User: The target is a bacterial lipoyl-binding domain-containing protein.

Target sequence: MLIEVKVPELTEGVTEATLLGWNKKKGDRVAEGENLTDLETTKVVVEVVAPAAGTLVEILKEEGNEVGEGDVIARIETDA

Starting nanobody, numbered sequentially: EVQLVESGGGTVQPGGSLRLSCEVSGTISRIKRMGWDRQAPGKQRELVATINSKGETKYADSVKGRFAISRDKDKNTVYLEMNNLKPEDTAVYYCDVVYRSSSIGRVVRSWGQGTQVTVSS

Predicted complex (target, then binder):
Amino acid sequence: MLIEVKVPELTEGVTEATLLGWNKKKGDRVAEGENLTDLETTKVVVEVVAPAAGTLVEILKEEGNEVGEGDVIARIETDA
Amino acid sequence: EVQLVESGGGTVQPGGSLRLSCEVSGTISRIKRMGWDRQAPGKQRELVATINSKGETKYADSVKGRFAISRDKDKNTVYLEMNNLKPEDTAVYYCDVVYRSSSIGRVVRSWGQGTQVTVSS
Repeated sequence: MLIEVKVPELTEGVTEATLLGWNKKKGDRVAEGENLTDLETTKVVVEVVAPAAGTLVEILKEEGNEVGEGDVIARIETDA
Repeated sequence: EVQLVESGGGTVQPGGSLRLSCEVSGTISRIKRMGWDRQAPGKQRELVATINSKGETKYADSVKGRFAISRDKDKNTVYLEMNNLKPEDTAVYYCDVVYRSSSIGRVVRSWGQGTQVTVSS
């Protein structure tokens, strides 16, 4: 089953973040809750974690790209 | 704990140049990006330049074409070359690092104590 990794809710008043780099690469196995990447906003750094265990099959945004809340930035192929 | 040590500040005439450096030390597992902020008297601190782990740079509009950021990955050192300096560049310049802290378990941002840059005629 293919699931989306999305940019989580950012802090109040912040609409954009910069992707700081991936801790995983395409093809890597990931666990639920495992840190995948971090986003820098003007206020804080926001962690993006895997919503479920599986294989990271796509990375849609790279280090340095700007992203917004709800943007799909990667996809995970789960066993379920 | 991380320590950030800035150097290279000073007083120059308009049109002059300075090179700032910041050495990052301590227990660091991974630096995500390095950068420089500044705060002029009576103004808010502003981000001046950043360099990420791929070497991509970003600059404030006010310094584009005049300032250059670079880093030495082997030494965890970031530099800011400042050319064609203007009186409005007068500020305290802070080393600004985003890194993954093993003791906190997440990415954090830290600033140094700052180094004074004064551009006066």

Expert: All structures and binding effects here are computed, and would need experiments to confirm them.

User: What do the binder mutations R30K, V98I and V107P do in the first trial?

Expert: They give a predicted gain and are carried forward. In CDR3, V98 only grazes target L20, E40 and V45, whereas the larger I98 packs against them. P107 keeps valine's contacts with target D38 and V45 and adds E47. In CDR1, K30 loses arginine's hydrogen bond to target N23. Elsewhere, binder K32 gains contacts with target G21 and D38, and binder R100 forms a salt bridge to D38. Closer packing plausibly helps, though no mutation is tested alone.

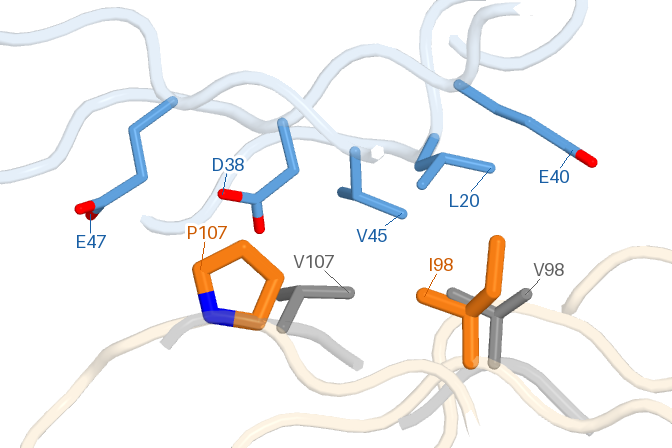
V107P and V98I near target L20, D38, E40, V45 and E47, with old side chains gray, new ones orange and target residues blue. Here and below, any dashes link polar atoms that lie close in one sampled model; a bond that most other predictions lack is treated as absent in the text.

User: What about K32Y, M34S and K54I?

Expert: Predicted affinity decreases, so these are dropped. Y32 still hydrogen-bonds to target N23 but loses lysine's bond to the G21 backbone, and its salt bridge to D38 becomes a hydrogen bond. In CDR2, I54 rests against target E63 but has no side-chain donor to replace lysine's bond to that backbone. Position 34 makes no lasting contact either way. The lost backbone bonds may outweigh a new salt bridge from binder R109 to target E40.

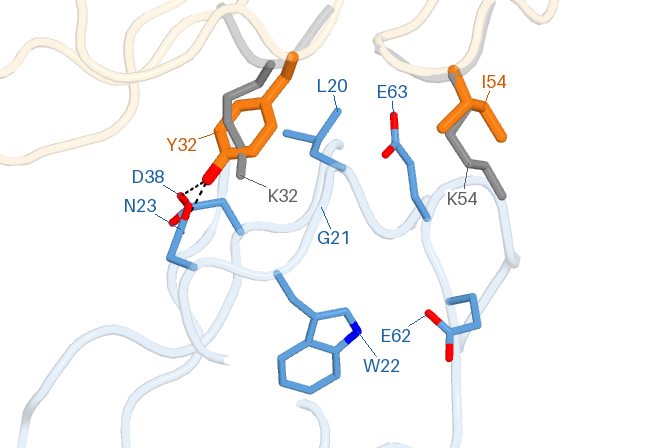
K32Y and K54I beside target L20, G21, N23, D38 and E63.

User: How do K32Q and I104L fare?

Expert: They bring a large predicted gain, making this the best design so far. Q32 keeps the contact with target L20 and the bond to the G21 backbone, while its neutral amide hydrogen-bonds to D38 in place of the salt bridge. It releases target N23, which now bonds to binder K30. Residue 104 has no stable target contact before or after, so Q32 is the likelier cause, though it is not isolated.

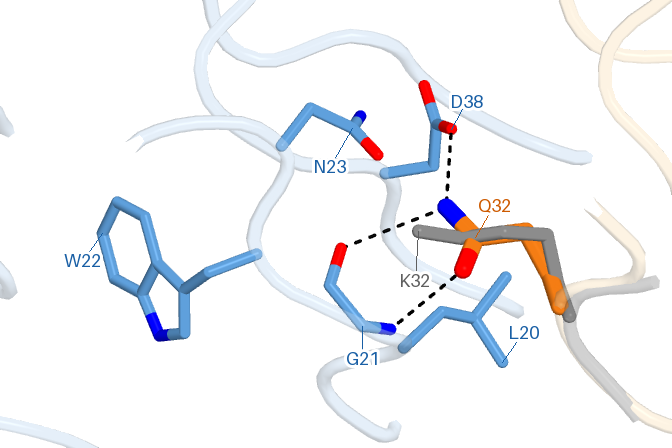
K32Q with target L20, G21, W22, N23 and D38.

User: And R33G, R100I and G105A?

Expert: This is a far poorer predicted binder, with no reliable placement on the target. Binder R33 lies against target L20 and pairs with E40, while R100 pairs with D38 and E47. Neither glycine nor isoleucine can replace those salt bridges, which probably matters more than changing G105 at the fringe of the interface.

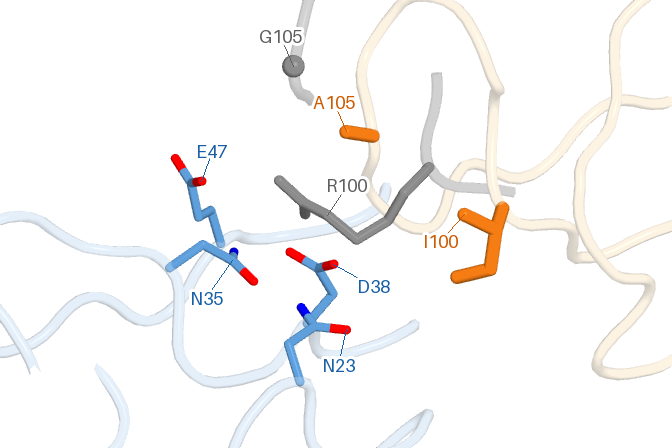
R100I and G105A near target N35, D38 and E47.

User: What happens with K30H and R100S?

Expert: Predicted affinity falls sharply, and the binding geometry becomes uncertain. In the best design so far, K30 hydrogen-bonds to target N23 and the W22 backbone, which the shorter histidine may not reach. Serine lacks both the length and the charge that R100 offers the target's acidic side chains.

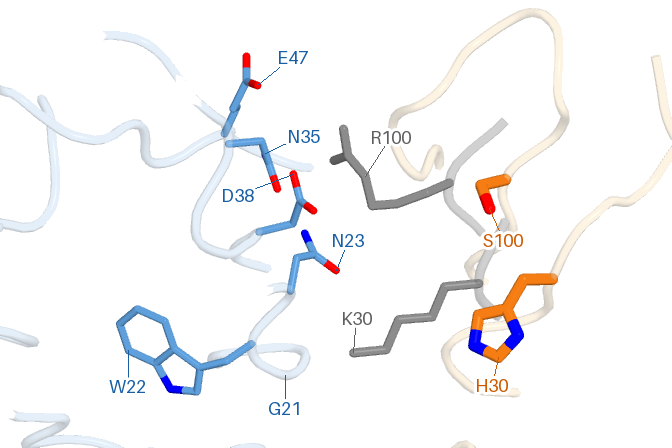
R100S and K30H with target W22, N23, N35, D38 and E47.

User: What comes of S53T, R106L and P107Q?

Expert: A large predicted loss, without a dependable model of the complex. S53 bonds to target E63, and threonine's extra methyl may crowd that fit. Q107 replaces a rigid ring lying against target D38, V45 and E47 with a flexible polar chain. R106 only brushes E47, though leucine also removes a favorable charge.

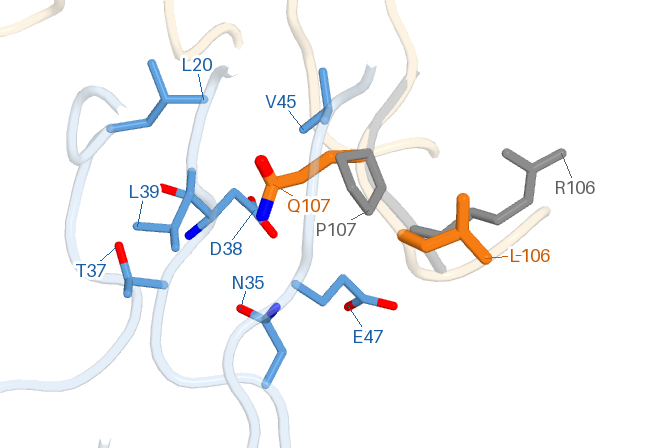
P107Q and R106L, overlaid on the earlier design's pose, near target D38, V45 and E47.

User: How about Q32T, K54Y and K58Q?

Expert: The variant is a much poorer predicted binder and has no convincing pose. Threonine is probably too short to span target G21 and D38 as Q32 does. The other mutations remove positive charges, from K54 at target E63 and from K58, which lies loosely near T18, G64 and E66.

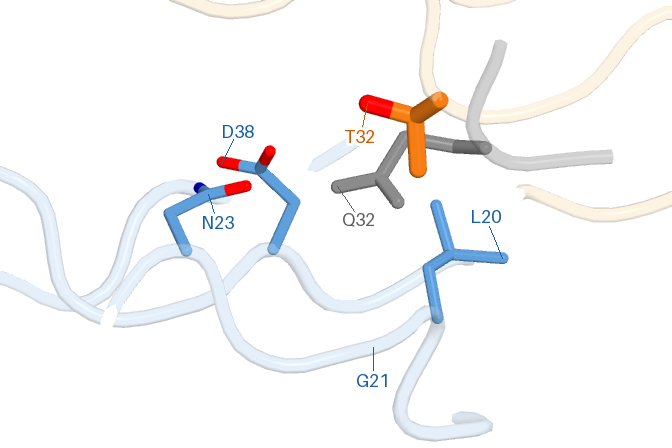
Q32T beside target L20, G21, N23 and D38.

User: What do Q32L and P107I do?

Expert: Predicted affinity decreases greatly, leaving the complex unresolved. Leucine is about glutamine's size, but its side chain cannot hydrogen-bond to target G21 or D38. Isoleucine could suit target V45, yet it gives up proline's constraint on CDR3.

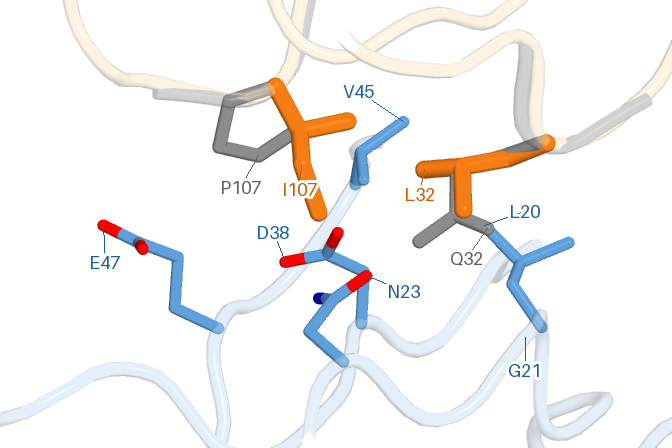
Q32L and P107I, overlaid on the earlier design's pose, with target L20, G21, D38, V45 and E47.

User: And the combination Q32H, S53K and P107H?

Expert: It gives a large predicted loss, and the binder shifts. H32 touches target L20 and E63 but lacks glutamine's bonds to G21 and D38. K53 trades serine's hydrogen bonds to E63 for a salt bridge. H107 leaves target V45 and E47 for L20 and G21, and bonds to D38. Binder K30 also loses its bonds to W22 and N23. The new contacts apparently fail to make up for the disrupted ones.

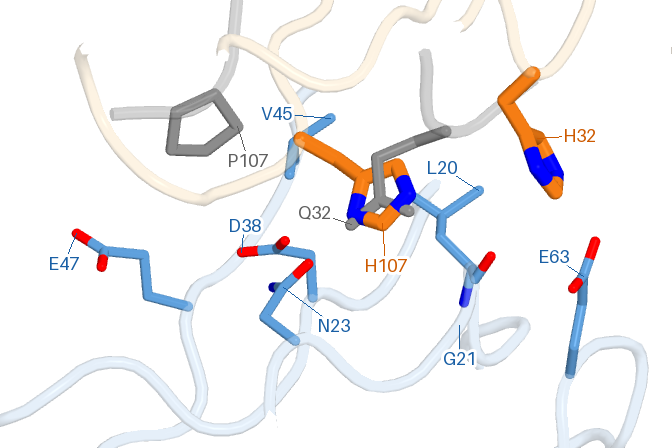
P107H and Q32H among target L20, G21, D38, V45, E47 and E63.

User: What is the result of Q32N and N52Y?

Expert: Predicted affinity drops steeply. Asparagine, a carbon shorter than glutamine, keeps target L20 and D38 but misses the G21 backbone. Y52 adds target L20 to its existing E63 contact. Binder K58 gains a bond to the target G64 backbone, but K30 and K54 lose theirs to W22 and E63. Binder E56 also comes close to target E63, where like charges probably repel.

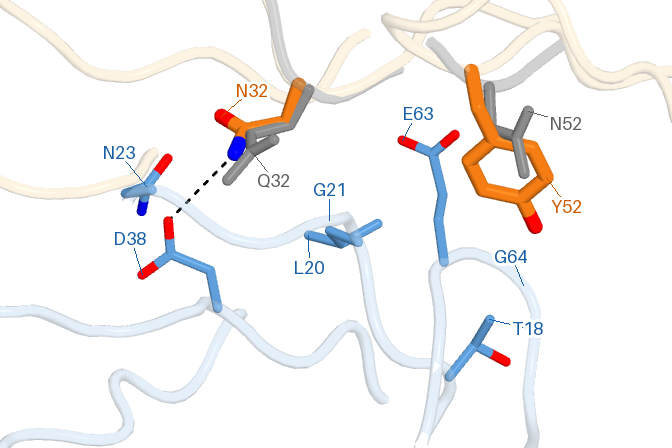
Q32N and N52Y near target L20, G21, D38, E63 and G64.

User: What about G105D and P107R?

Expert: The pair is a far poorer predicted binder, with no trustworthy pose. G105 lies near target E47, so aspartate may be repelled. Arginine suits an acidic surface in principle, but may be too bulky for proline's spot against target D38, V45 and E47.

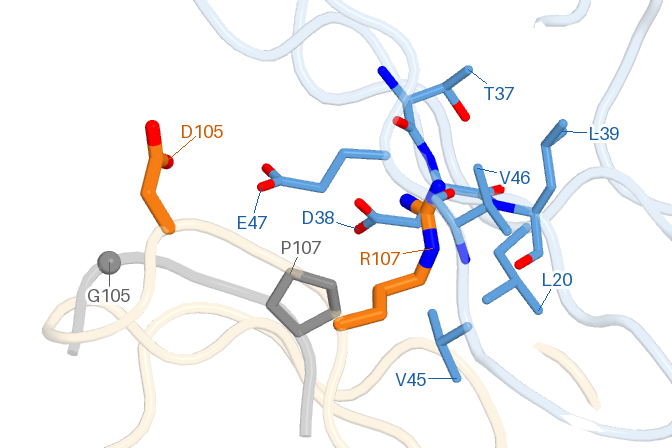
P107R and G105D, overlaid on the earlier design's pose, beside target D38, V45 and E47.

User: How do N52D, I98F and R100Q turn out?

Expert: The predicted loss is large, and the binder's placement is unclear. D52 puts a negative charge where asparagine touches target E63. Phenylalanine may overfill the space I98 occupies against target L20, E40 and V45. Q100 remains polar but cannot form salt bridges.

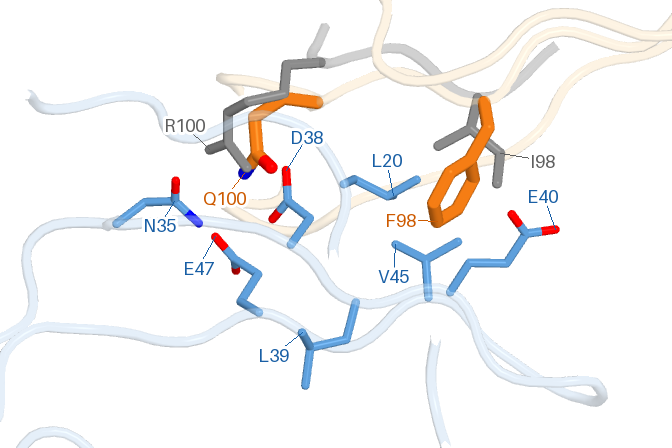
I98F and R100Q, overlaid on the earlier design's pose, with target L20, D38, E40, V45 and E47.

User: And N52V, K54R and R100H?

Expert: Predicted affinity decreases substantially, with no reliable complex to inspect. V52 removes a polar group beside target E63, while R54 keeps the charge there but changes its shape. Histidine, shorter and mostly neutral, is probably a weak substitute for R100 at target D38 and E47.

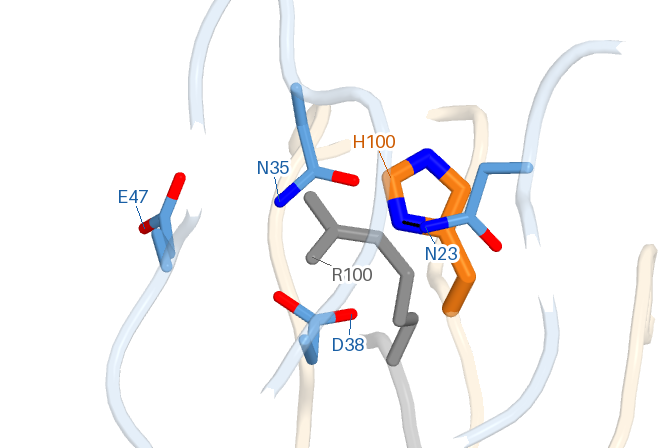
R100H near target N23, N35, D38 and E47.

User: What do K30R, R33S and N52F change?

Expert: They cause a large predicted loss and leave the pose in doubt. Serine cannot reproduce R33's salt bridge to target E40, and F52 puts a bulky ring beside E63. Arginine at 30 bonds to target N23 in the starting design, so that reversion seems the lesser suspect.

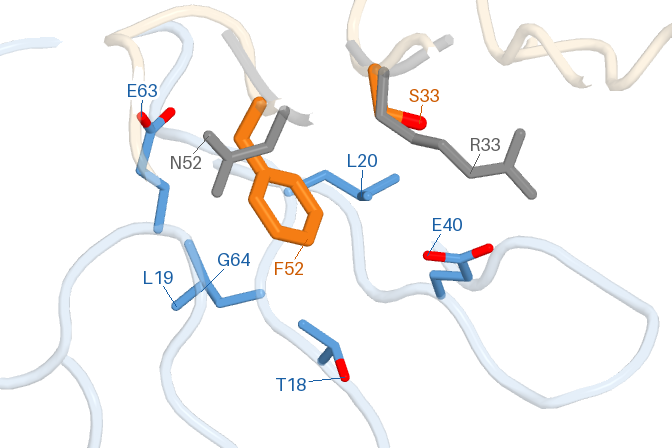
N52F and R33S beside target L20, E40 and E63.

User: What about K30A and I98V?

Expert: This makes a much poorer predicted binder, with no settled pose. Alanine removes the side-chain donor facing target W22 and N23. Valine restores the starting residue, which scarcely reaches target L20, E40 and V45. Shortening both side chains may loosen CDR1 and CDR3 together.

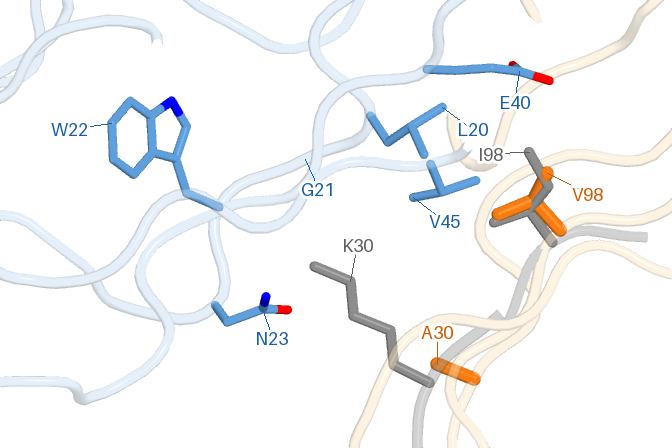
I98V and K30A with target L20, W22, N23, E40 and V45.

User: How do N52D, R100T and R109P fare?

Expert: Predicted affinity falls a long way, and no credible pose emerges. All three make the binder more negative against an acidic surface: D52 by target E63, T100 by D38 and E47, and P109 where arginine grazes E40. Proline may also distort CDR3.

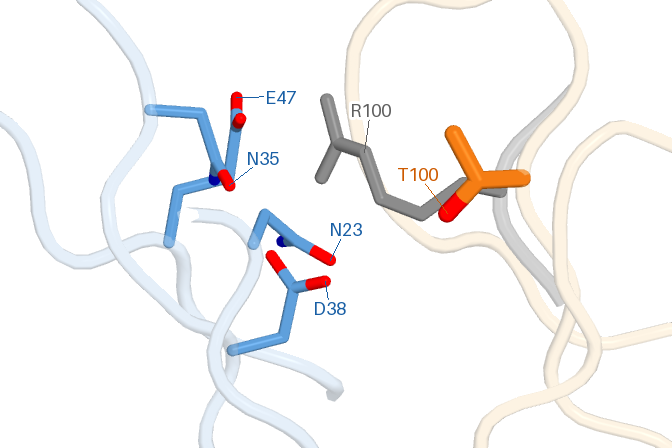
R100T, overlaid on the earlier design's pose, near target N35, D38 and E47.

User: And K30L with I98Q?

Expert: The outcome is a large predicted loss, with the binding mode undetermined. Leucine cannot make lysine's hydrogen bonds to target W22 and N23, while glutamine brings a polar amide against the nonpolar target L20 and V45. Either mismatch could be responsible.

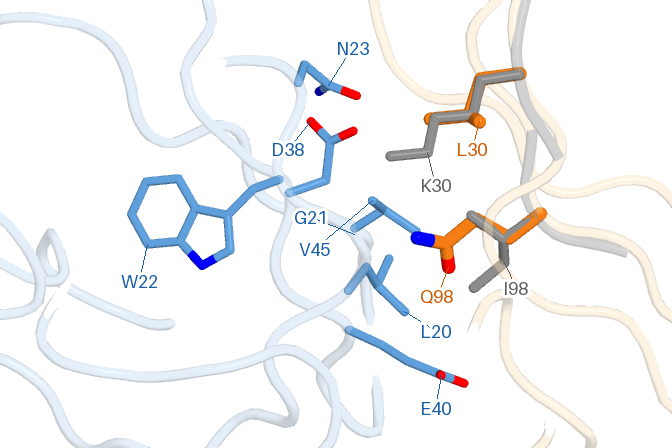
I98Q and K30L, overlaid on the earlier design's pose, with target L20, W22, N23, E40 and V45.

User: What happens with Q32L, I98V and P107R?

Expert: Predicted affinity decreases markedly, and the model finds no firm placement. L32 gives up the bonds to target G21 and D38, V98 offers less to pack with, and R107 replaces the compact ring at target V45. Each appears in an earlier predicted loss, but never alone.

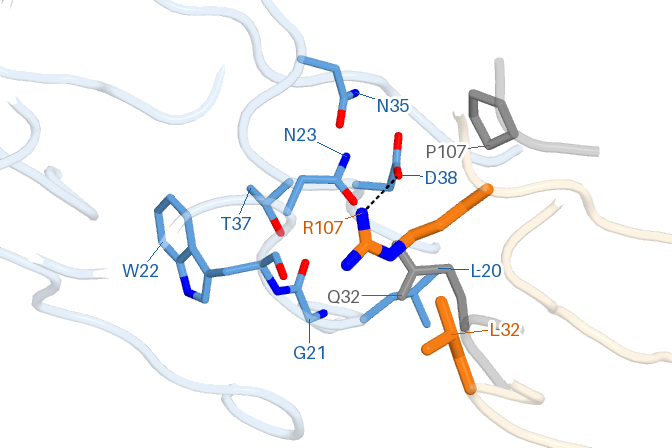
P107R and Q32L near target L20, G21, N23 and D38.

User: Which design is best overall, and what does this target want?

Expert: The design from trial 3, carrying R30K, K32Q, V98I, I104L and V107P, is a far better predicted binder than the start, with a moderately confident interface.

Final sequence: EVQLVESGGGTVQPGGSLRLSCEVSGTISKIQRMGWDRQAPGKQRELVATINSKGETKYADSVKGRFAISRDKDKNTVYLEMNNLKPEDTAVYYCDVIYRSSSLGRPVRSWGQGTQVTVSS

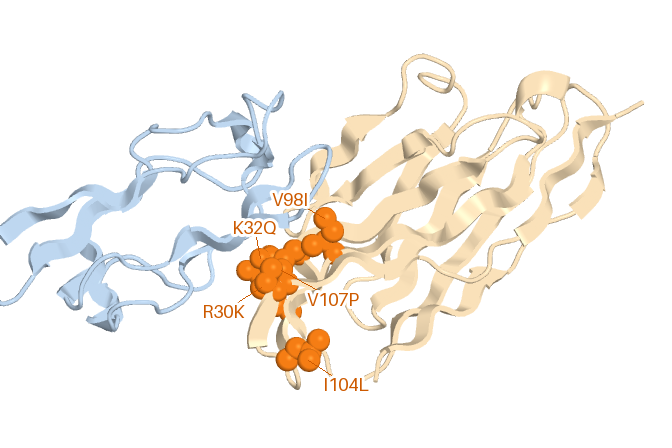
The final complex, with the target pale blue, the binder pale orange and side chains that differ from the start as orange spheres.

The predictions favor a compact nonpolar contact surrounded by polar and positive side chains. In CDR3, that means I98 against target L20 and V45, P107 against D38, V45 and E47, and R100 pairing with D38 and E47. In CDR1, they favor K30 bonding to target W22 and N23, Q32 spanning the G21 backbone and D38, and R33 pairing with E40. In CDR2, the small polar N52 and S53 join K54 around target E63.

They disfavor removing the arginines at 33 and 100, adding acidic residues near the target's glutamates, losing the bond from position 32 to G21, and putting bulky or polar groups at 98 and 107. Every trial combines mutations, so these preferences for individual positions remain inferences.